The target is a PqqD family protein from Streptococcus.

Target sequence: MKIKSGYMLNKLGNQFVVVAIGDRSKEFQGMIKLNESASFLWKRLEEEMKQDQLVAALQAEYELSEEVARRDVEAFLAILSQQGILAE

Starting minibinder sequence: GASIIDFYFNFIEIIPIKEMSPEELKLYMLVLDDLYLKGEPGISKEEIKKQIKILEKALKEKEQ

Backbone model:
């Protein structure tokens, strides 16, 4: 799994914002607001990643149980998949 | 256990331009202005300008 090219993650103050530019903006006209943990997952998905790798990374960074970390990763990935943000 | 980053905290929000508040539109334009000044590999300044114009129009419609 990997984020499609053309999304730009930016930190402005305490906010994490993704914007689409170039060819991506032709498919997506909007803003993606992320909290800190979602921005962490987004940054890792800028490279090819497996779901279990994301779960382990989130668990280690935020000291979460596997159950909570897996649920959060699954919800995040489901949203990205539904919105067509993940490369196939 | 409880988590401060589970789905109850709305960790991702996807906002179409038509649904953005004036504050969100200004934030988006601020990001684009910064990218325009610094330059970004693989993205032309013309494409950045086009997106800024779209946001400016949306902002004017919201402030009316």
């Amino acid at each position: 799994m990997k984020i499609k090219s053309g999304y730009m993650l930016n930190k402005l103050g305490n906010q994490f914002v993704v914007v689409a530019i170039g060819d991506r903006s032709k498919e997506f006209q909007g803003m993606i607001k992320l909290n800190e943990s979602a921005s962490f997952l987004w940054k890792r998905l800028e490279e090819e990643m497996k779901q279990d790798q994301l779960v382990a990374a989130l668990q280690a960074e935020y000291e979460l149980s596997e159950e909570v970390a897996r649920r959060d990763v699954e919800a995040f990935l489901a949203i990205l998949s539904q919105q067509g943000i993940l490369a196939e | 256990g409880a988590s401060i980053i589970d789905f109850y905290f709305n960790f991702i929000e996807i906002i179409p331009i038509k649904e953005m508040s004036p504050e969100e539109l200004k934030l988006y334009m601020l990001v684009l202005d910064d990218l325009y000044l610094k330059g970004e590999p693989g993205i032309s300044k013309e494409e950045i300008k086009k997106q800024i114009k779209i946001l400016e129009k949306a902002l004017k419609e919201k402030e009316q």

All structures and binding outcomes here are computed predictions, with no affinity measurements behind them.

## Variant 1: I12W, I43W

This double mutation ranks lower than the starting design, which remains the parent sequence. In the parent, binder strand residue I12 rests against target I32, L34 and I79, and binder loop residue I43 against target M8 and I21. The variant cannot be placed reliably on the target. Tryptophan may be too bulky for one or both hydrophobic sites.

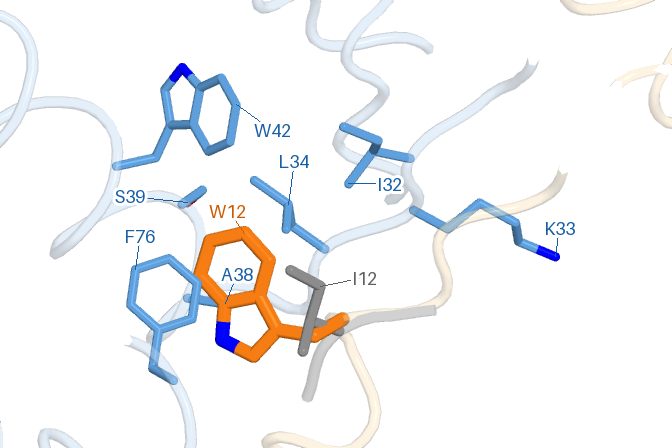
I12W is overlaid on the parent's pose near target I32, L34 and F76, with the old side chain gray, the new one orange and target residues blue. In every panel, a dashed line is a polar contact in that particular model; the text counts only contacts that most of the models share.

## Variant 2: E13K, I43S, I54L

These mutations are predicted to be tolerated, but are not kept. Binder K13 retains the backbone hydrogen bond to target K33, which needs no particular side chain. Binder S43 only grazes target I21 and G22, while L54, in the binder's second helix, makes no lasting contact. Binder Q51 also loses its hydrogen bond to target Q29, so several contacts appear dispensable.

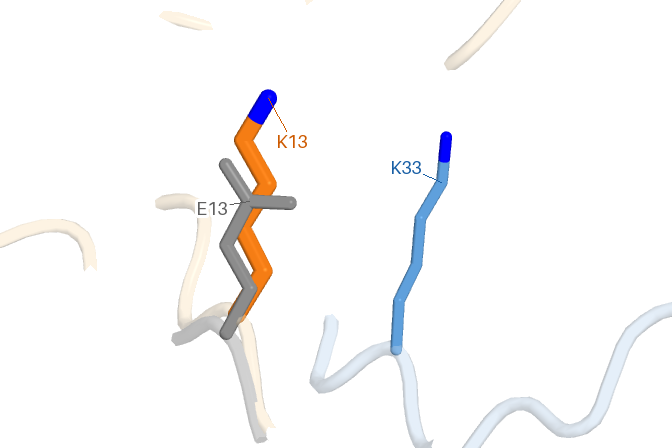
E13K is shown beside target K33.

## Variant 3: L27V

L27V leaves predicted binding about the same, and the parent sequence stands. From the binder's first helix, leucine reaches target L12, V17 and M31, whereas the shorter valine reaches only M31. A smaller hydrophobic residue apparently suffices here.

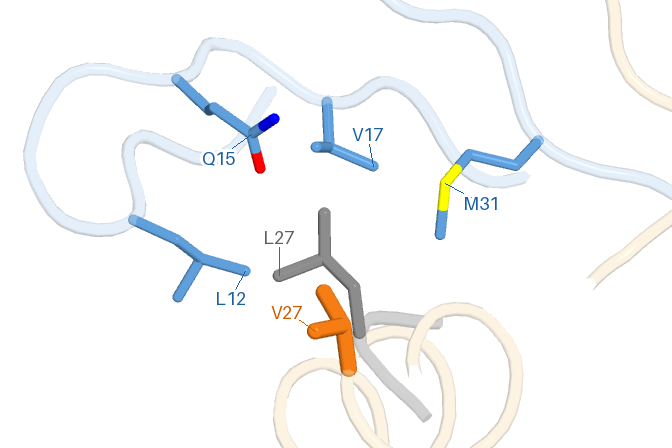
L27V is shown with target L12, Q15, V17 and M31.

## Variant 4: F11Q, I15Q

The pair ranks level with the parent sequence and is not retained. Binder loop position 11 exchanges aromatic packing against target A38, A75 and F76 for contact with N35. On the binder strand, Q15 hydrogen-bonds to target K33, against which isoleucine packs in the parent. Both positions keep their backbone bonds, to target N35 and M31 respectively, which may explain why polar side chains are accepted.

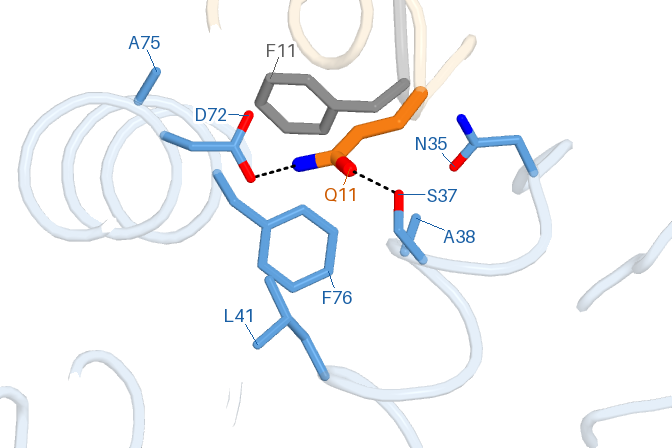
F11Q is shown with target residues including N35, A38, A75 and F76.

## Variant 5: D6S, L35I

D6S with L35I gives a predicted gain, and both enter the parent sequence. Binder loop position 6 has no persistent target contact in either form. In the binder's first helix, I35 keeps leucine's contact with target M8 and adds target N10, while binder V31 picks up target V17. A closer fit of the β-branched side chain against the target's strands is plausible, although L35I is not tested alone.

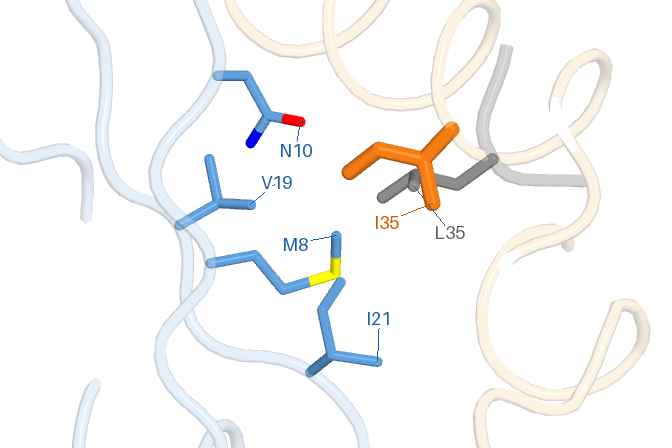
L35I is shown with target M8, N10, V19 and I21.

## Variant 6: Y28H

Y28H is predicted to boost binding and is carried forward. Tyrosine, in the binder's first helix, contacts target V19, G30 and M31 and hydrogen-bonds to the G30 backbone. Histidine keeps only V19 and M31, but binder Q51 gains a hydrogen bond to the backbone of target A20. The smaller ring may let the binder's helices settle more favorably on this surface.

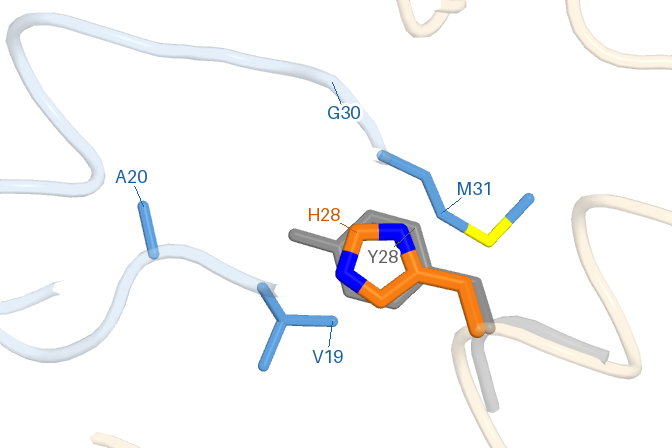
Y28H is shown with target V19, A20, G30 and M31.

## Variant 7: I43V

The modelled interaction is essentially unchanged by I43V, so the parent sequence keeps isoleucine. Valine in this binder loop still meets target I21 but no longer reaches M8. As in variant 2, that contact seems to contribute little.

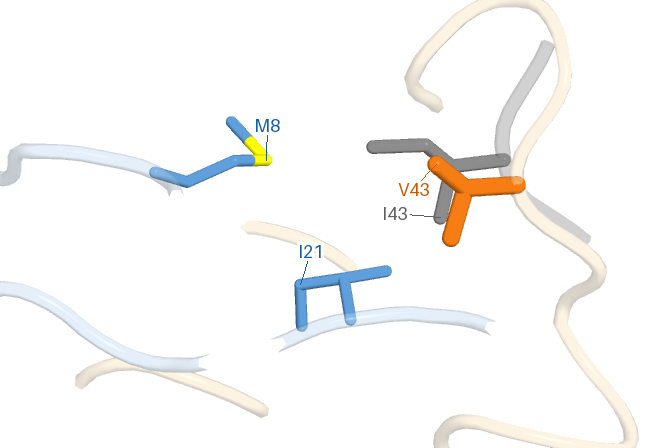
I43V is shown with target M8 and I21.

## Variant 8: F11N, E24F

Together, these mutations cause a large predicted loss and are discarded. In the parent, binder F11 lies against target A38, A75, F76 and I79, while E24, in the binder's first helix, contacts target M31 and forms a salt bridge with K33. No dependable bound arrangement emerges for the variant. Phenylalanine cannot form that salt bridge, and the tolerance of glutamine at position 11 casts suspicion on E24F. However, asparagine is not glutamine, and either mutation or both could be responsible.

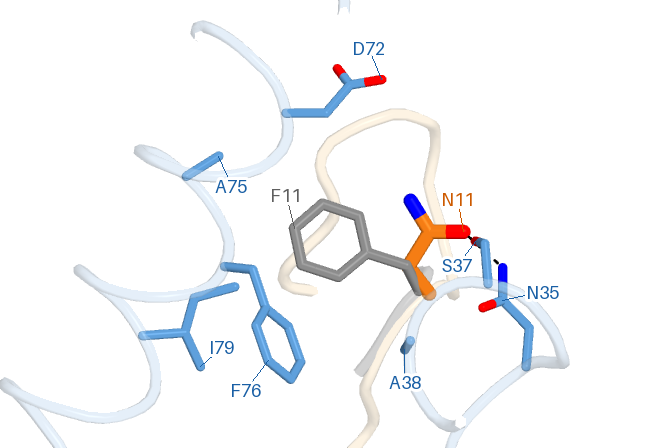
F11N is shown with target residues including N35, A38, F76 and I79.

## Variant 9: Y8W, E13R, L30Y

This combination is predicted to be neutral and is not adopted. Binder R13 preserves the backbone bond to target K33 but replaces a salt bridge with neighboring positive charges. Binder Y30 makes fuller contact with target L12 than leucine does, while binder loop position 8 stays unengaged. Binder L27 and I35 lose contact with target M31 and N10, respectively. These changes may be individually minor or may cancel.

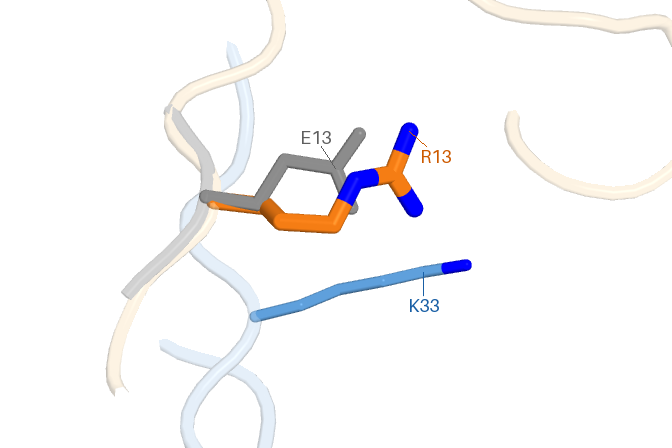
E13R is shown next to target K33.

## Variant 10: Y8Q, I15M

The modelled interaction gets weaker with Y8Q and I15M, and neither is kept. Binder position 8 again lacks a stable contact. Binder M15 maintains the backbone bond to target M31 and lies against both M31 and K33, but the salt bridge between binder E13 and target K33 disappears. Since variant 9 loses that bridge without a net penalty, the contacts do not clearly explain this result.

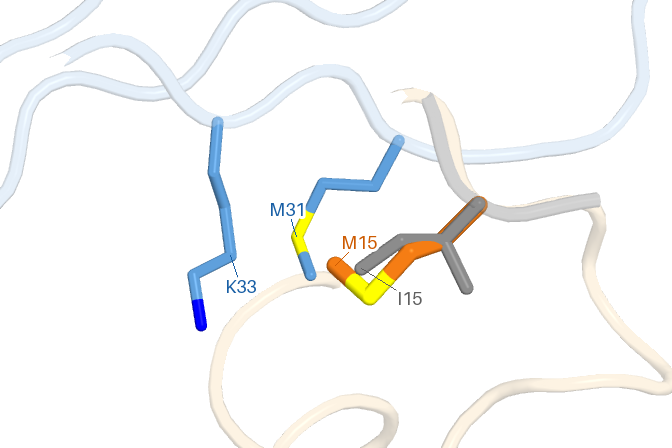
I15M is shown with target M31 and K33.

## Variant 11: I14V, P16R, L30A

The triple mutation ranks higher and becomes the parent sequence. On the binder strand, V14 preserves isoleucine's contacts with target F28, I32 and Q83. Where binder P16 only brushes target Q29 and G30, R16 lies against target F28 and hydrogen-bonds to Q83. Binder A30, like leucine, hardly meets target L12, and binder F9 gains backbone-mediated hydrogen bonds with target N35 and S37.

Arginine's long chain and polar tip suit a site that pairs an aromatic ring with an amide. It is a plausible contributor, though its effect is not isolated.

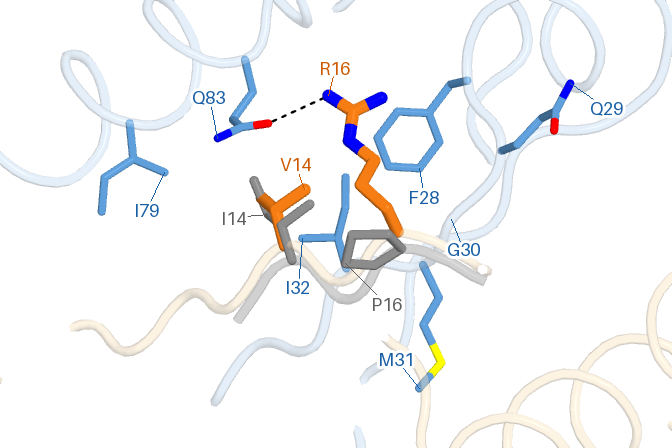
I14V and P16R are shown with target residues including F28, I32 and Q83.

## Variant 12: I35A

I35A is predicted to diminish binding, so isoleucine stays. Alanine still touches target M8 but cannot reach target N10. Along the same helix, binder L27 and H28 lose contact with target Q15 and M31, respectively. This single mutation suggests that bulk at position 35 helps seat the helix against the target's strands.

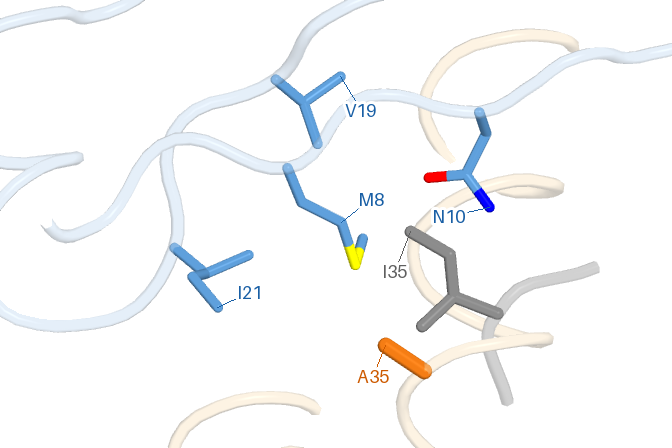
I35A is shown with target M8, N10, V19 and I21.

## Variant 13: F9E, I15V

This variant ranks about the same as the parent sequence and does not replace it. Binder F9 has backbone-mediated bonds with target N35, S37 and D72 and packs against S37, Y62 and L64; glutamate holds none of these. The loop appears to rearrange, perhaps in compensation, with binder I4 reaching target L64 and binder F11 meeting target S37 and A38. Binder V15 keeps the backbone bond to target M31 but gives up contact with K33.

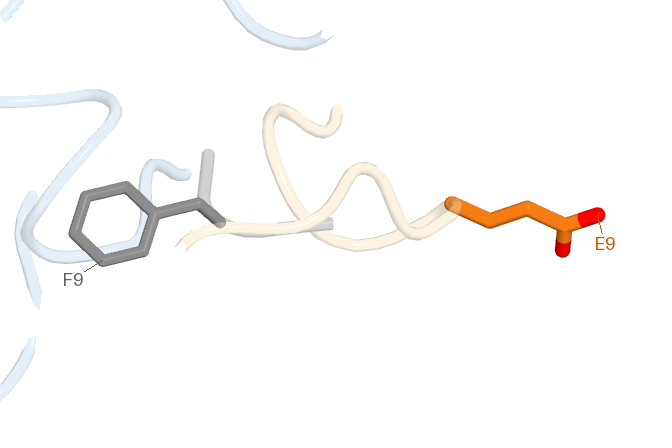
F9E is shown with the parent overlaid on the new pose and no target residue near enough to draw.

## Variant 14: I15V, I43V

Combining I15V and I43V is predicted to be advantageous, and both are carried forward. Binder V15 again keeps its backbone bond to target M31 without packing against K33, and binder V43 touches target I21 just as isoleucine does. No new contact accounts for the improvement. Valine is well suited to strands, but each mutation has already appeared in a neutral variant, so neither can be credited alone.

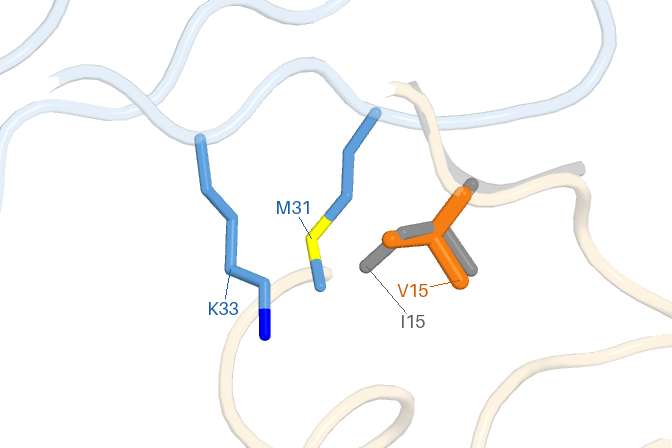
I15V is shown with target M31 and K33.

## Variant 15: N10Y, V31A

A predicted loss follows from N10Y with V31A, leaving the parent sequence in place. Binder loop residue N10 takes part in hydrogen bonds with target S37, A38 and D72. Tyrosine trades these for packing against A38, D72, A75 and F76 and a bond to the F76 backbone. In the binder's first helix, A31 retains target V19 but loses target N10 and V17. The cost could come from the disrupted polar network, the reduced helix packing or both.

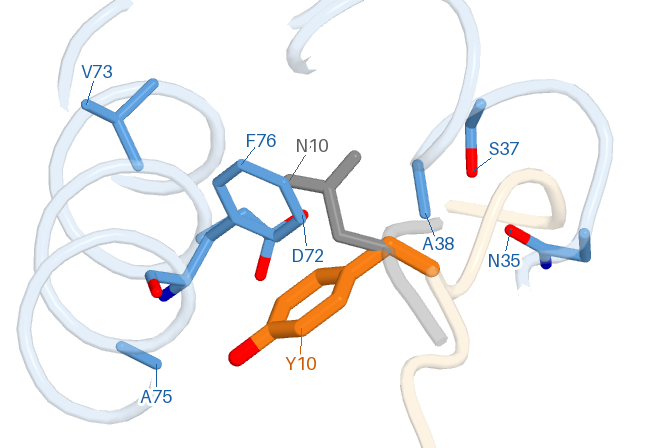
Binder N10Y is shown with target residues including S37, A38, D72 and F76.

## Variant 16: I4W, I35T

These mutations are predicted to be damaging and are dropped. Binder loop position 4 has no sustained target contact before or after. Binder T35, like alanine, keeps target M8 and loses target N10. Threonine is β-branched but smaller and more polar than isoleucine, which suggests that branching alone is insufficient, although an effect of I4W cannot be excluded.

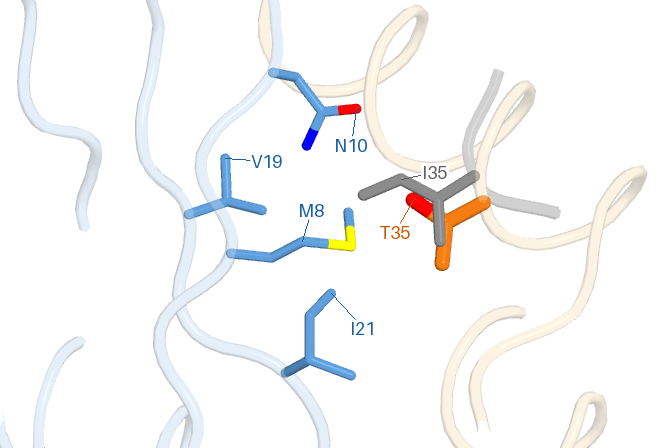
I35T is shown with target M8, N10, V19 and I21.

## Variant 17: N10Y, V31A, K50R

With K50R added to N10Y and V31A, the design again ranks lower than the parent sequence and is set aside. Position 50, in the binder's second helix, has no consistent target contact as either residue. This time binder Y10 is disengaged, and binder A31 loses only target V17. Variants 15 and 17 share the loss of that contact and of asparagine's hydrogen bonds, and in both, binder Y8 and F9 release target R71 and D72, respectively. These common losses are a likelier cause than any particular placement of tyrosine.

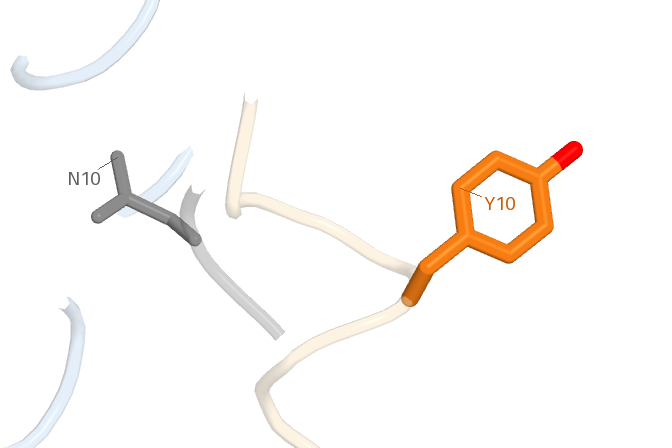
Binder N10Y is shown with the parent superimposed on the new pose and no target residue within drawing distance.

## Variant 18: D34E

D34E makes no appreciable difference to predicted binding and is not taken up. In the binder's first helix, aspartate only skims target N10, and glutamate only skims target L12. A change that preserves charge at the rim of the interface would be expected to matter little.

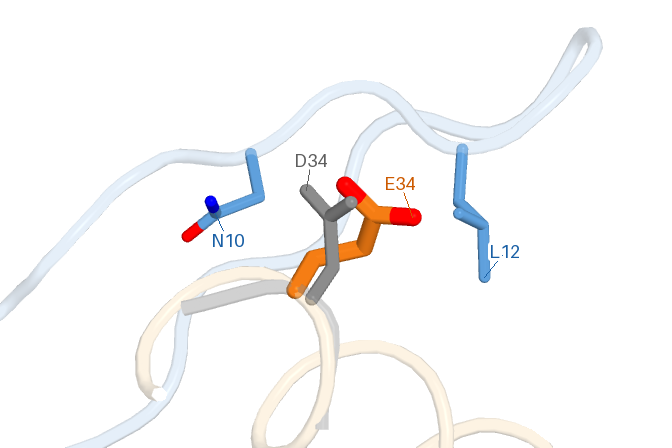
D34E is shown with target N10 and L12.

## Variant 19: F9N, R16P

F9N with R16P weakens the modelled interaction, and the parent sequence is retained. Binder N9 loses phenylalanine's contacts with target N35, S37, L64 and D72, and binder N10 loses its hydrogen bonds to target S37 and A38. Restoring proline at binder position 16 removes the contacts with target F28 and Q83. Because variant 13 tolerates a disengaged position 9, the result fits a useful role for R16, but the two mutations are not separated.

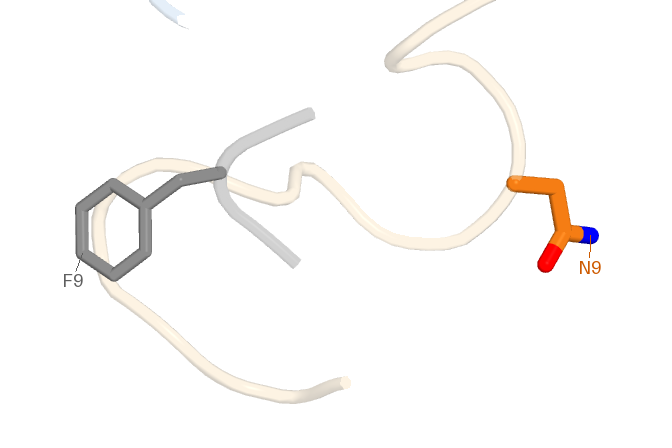
F9N is shown with the parent laid onto the new pose and no target residue close enough to appear.

## Final design

The best design overall is variant 14, which ranks far higher than the start and has a confidently predicted interface. It carries D6S, I14V, I15V, P16R, Y28H, L30A, L35I and I43V.

Final sequence: GASIISFYFNFIEVVRIKEMSPEELKLHMAVLDDIYLKGEPGVSKEEIKKQIKILEKALKEKEQ

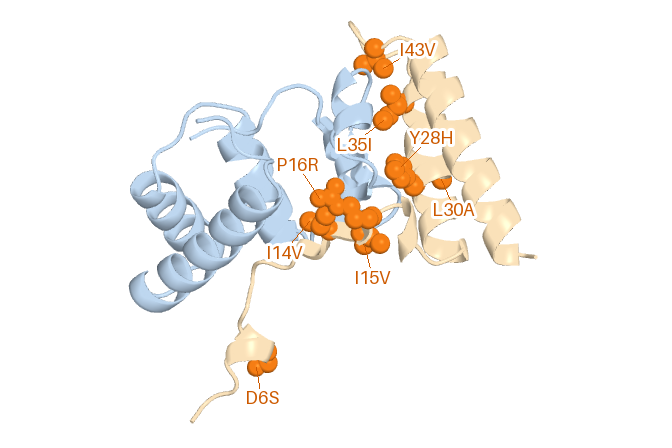
The final complex is shown with the target pale blue, the binder pale orange and side chains that differ from the start as orange spheres.

## What the predictions favor

The predictions favor a binder that pairs its backbone with the target's, through hydrogen bonds from binder positions 11, 13, 15 and 17 to target N35, K33, M31 and Q29. Between these, aliphatic side chains cover a largely hydrophobic surface: binder I12 meets target I32, L34, F76, I79 and L80, and binder V14 meets target F28, I32 and Q83. Valine at binder position 15 and arginine at 16, which reaches target F28 and Q83, both belong to favored combinations.

On the binder's first helix, the clearest preferences are histidine over tyrosine at 28, against target V19 and M31, and isoleucine over alanine at 35, against target M8 and N10. Combined mutations give less direct support for keeping binder E24 paired with target K33, binder V31 against target V17, and binder N10 hydrogen-bonded to target S37, A38 and D72. Binder positions 13, 27, 30, 34 and 43 allow some variation.

The predictions argue against small side chains at binder position 35. They also disfavor tryptophans at 12 and 43 together, N10Y with V31A, Y8Q with I15M, F9N with a return to proline at 16 and, most strongly, F11N with E24F.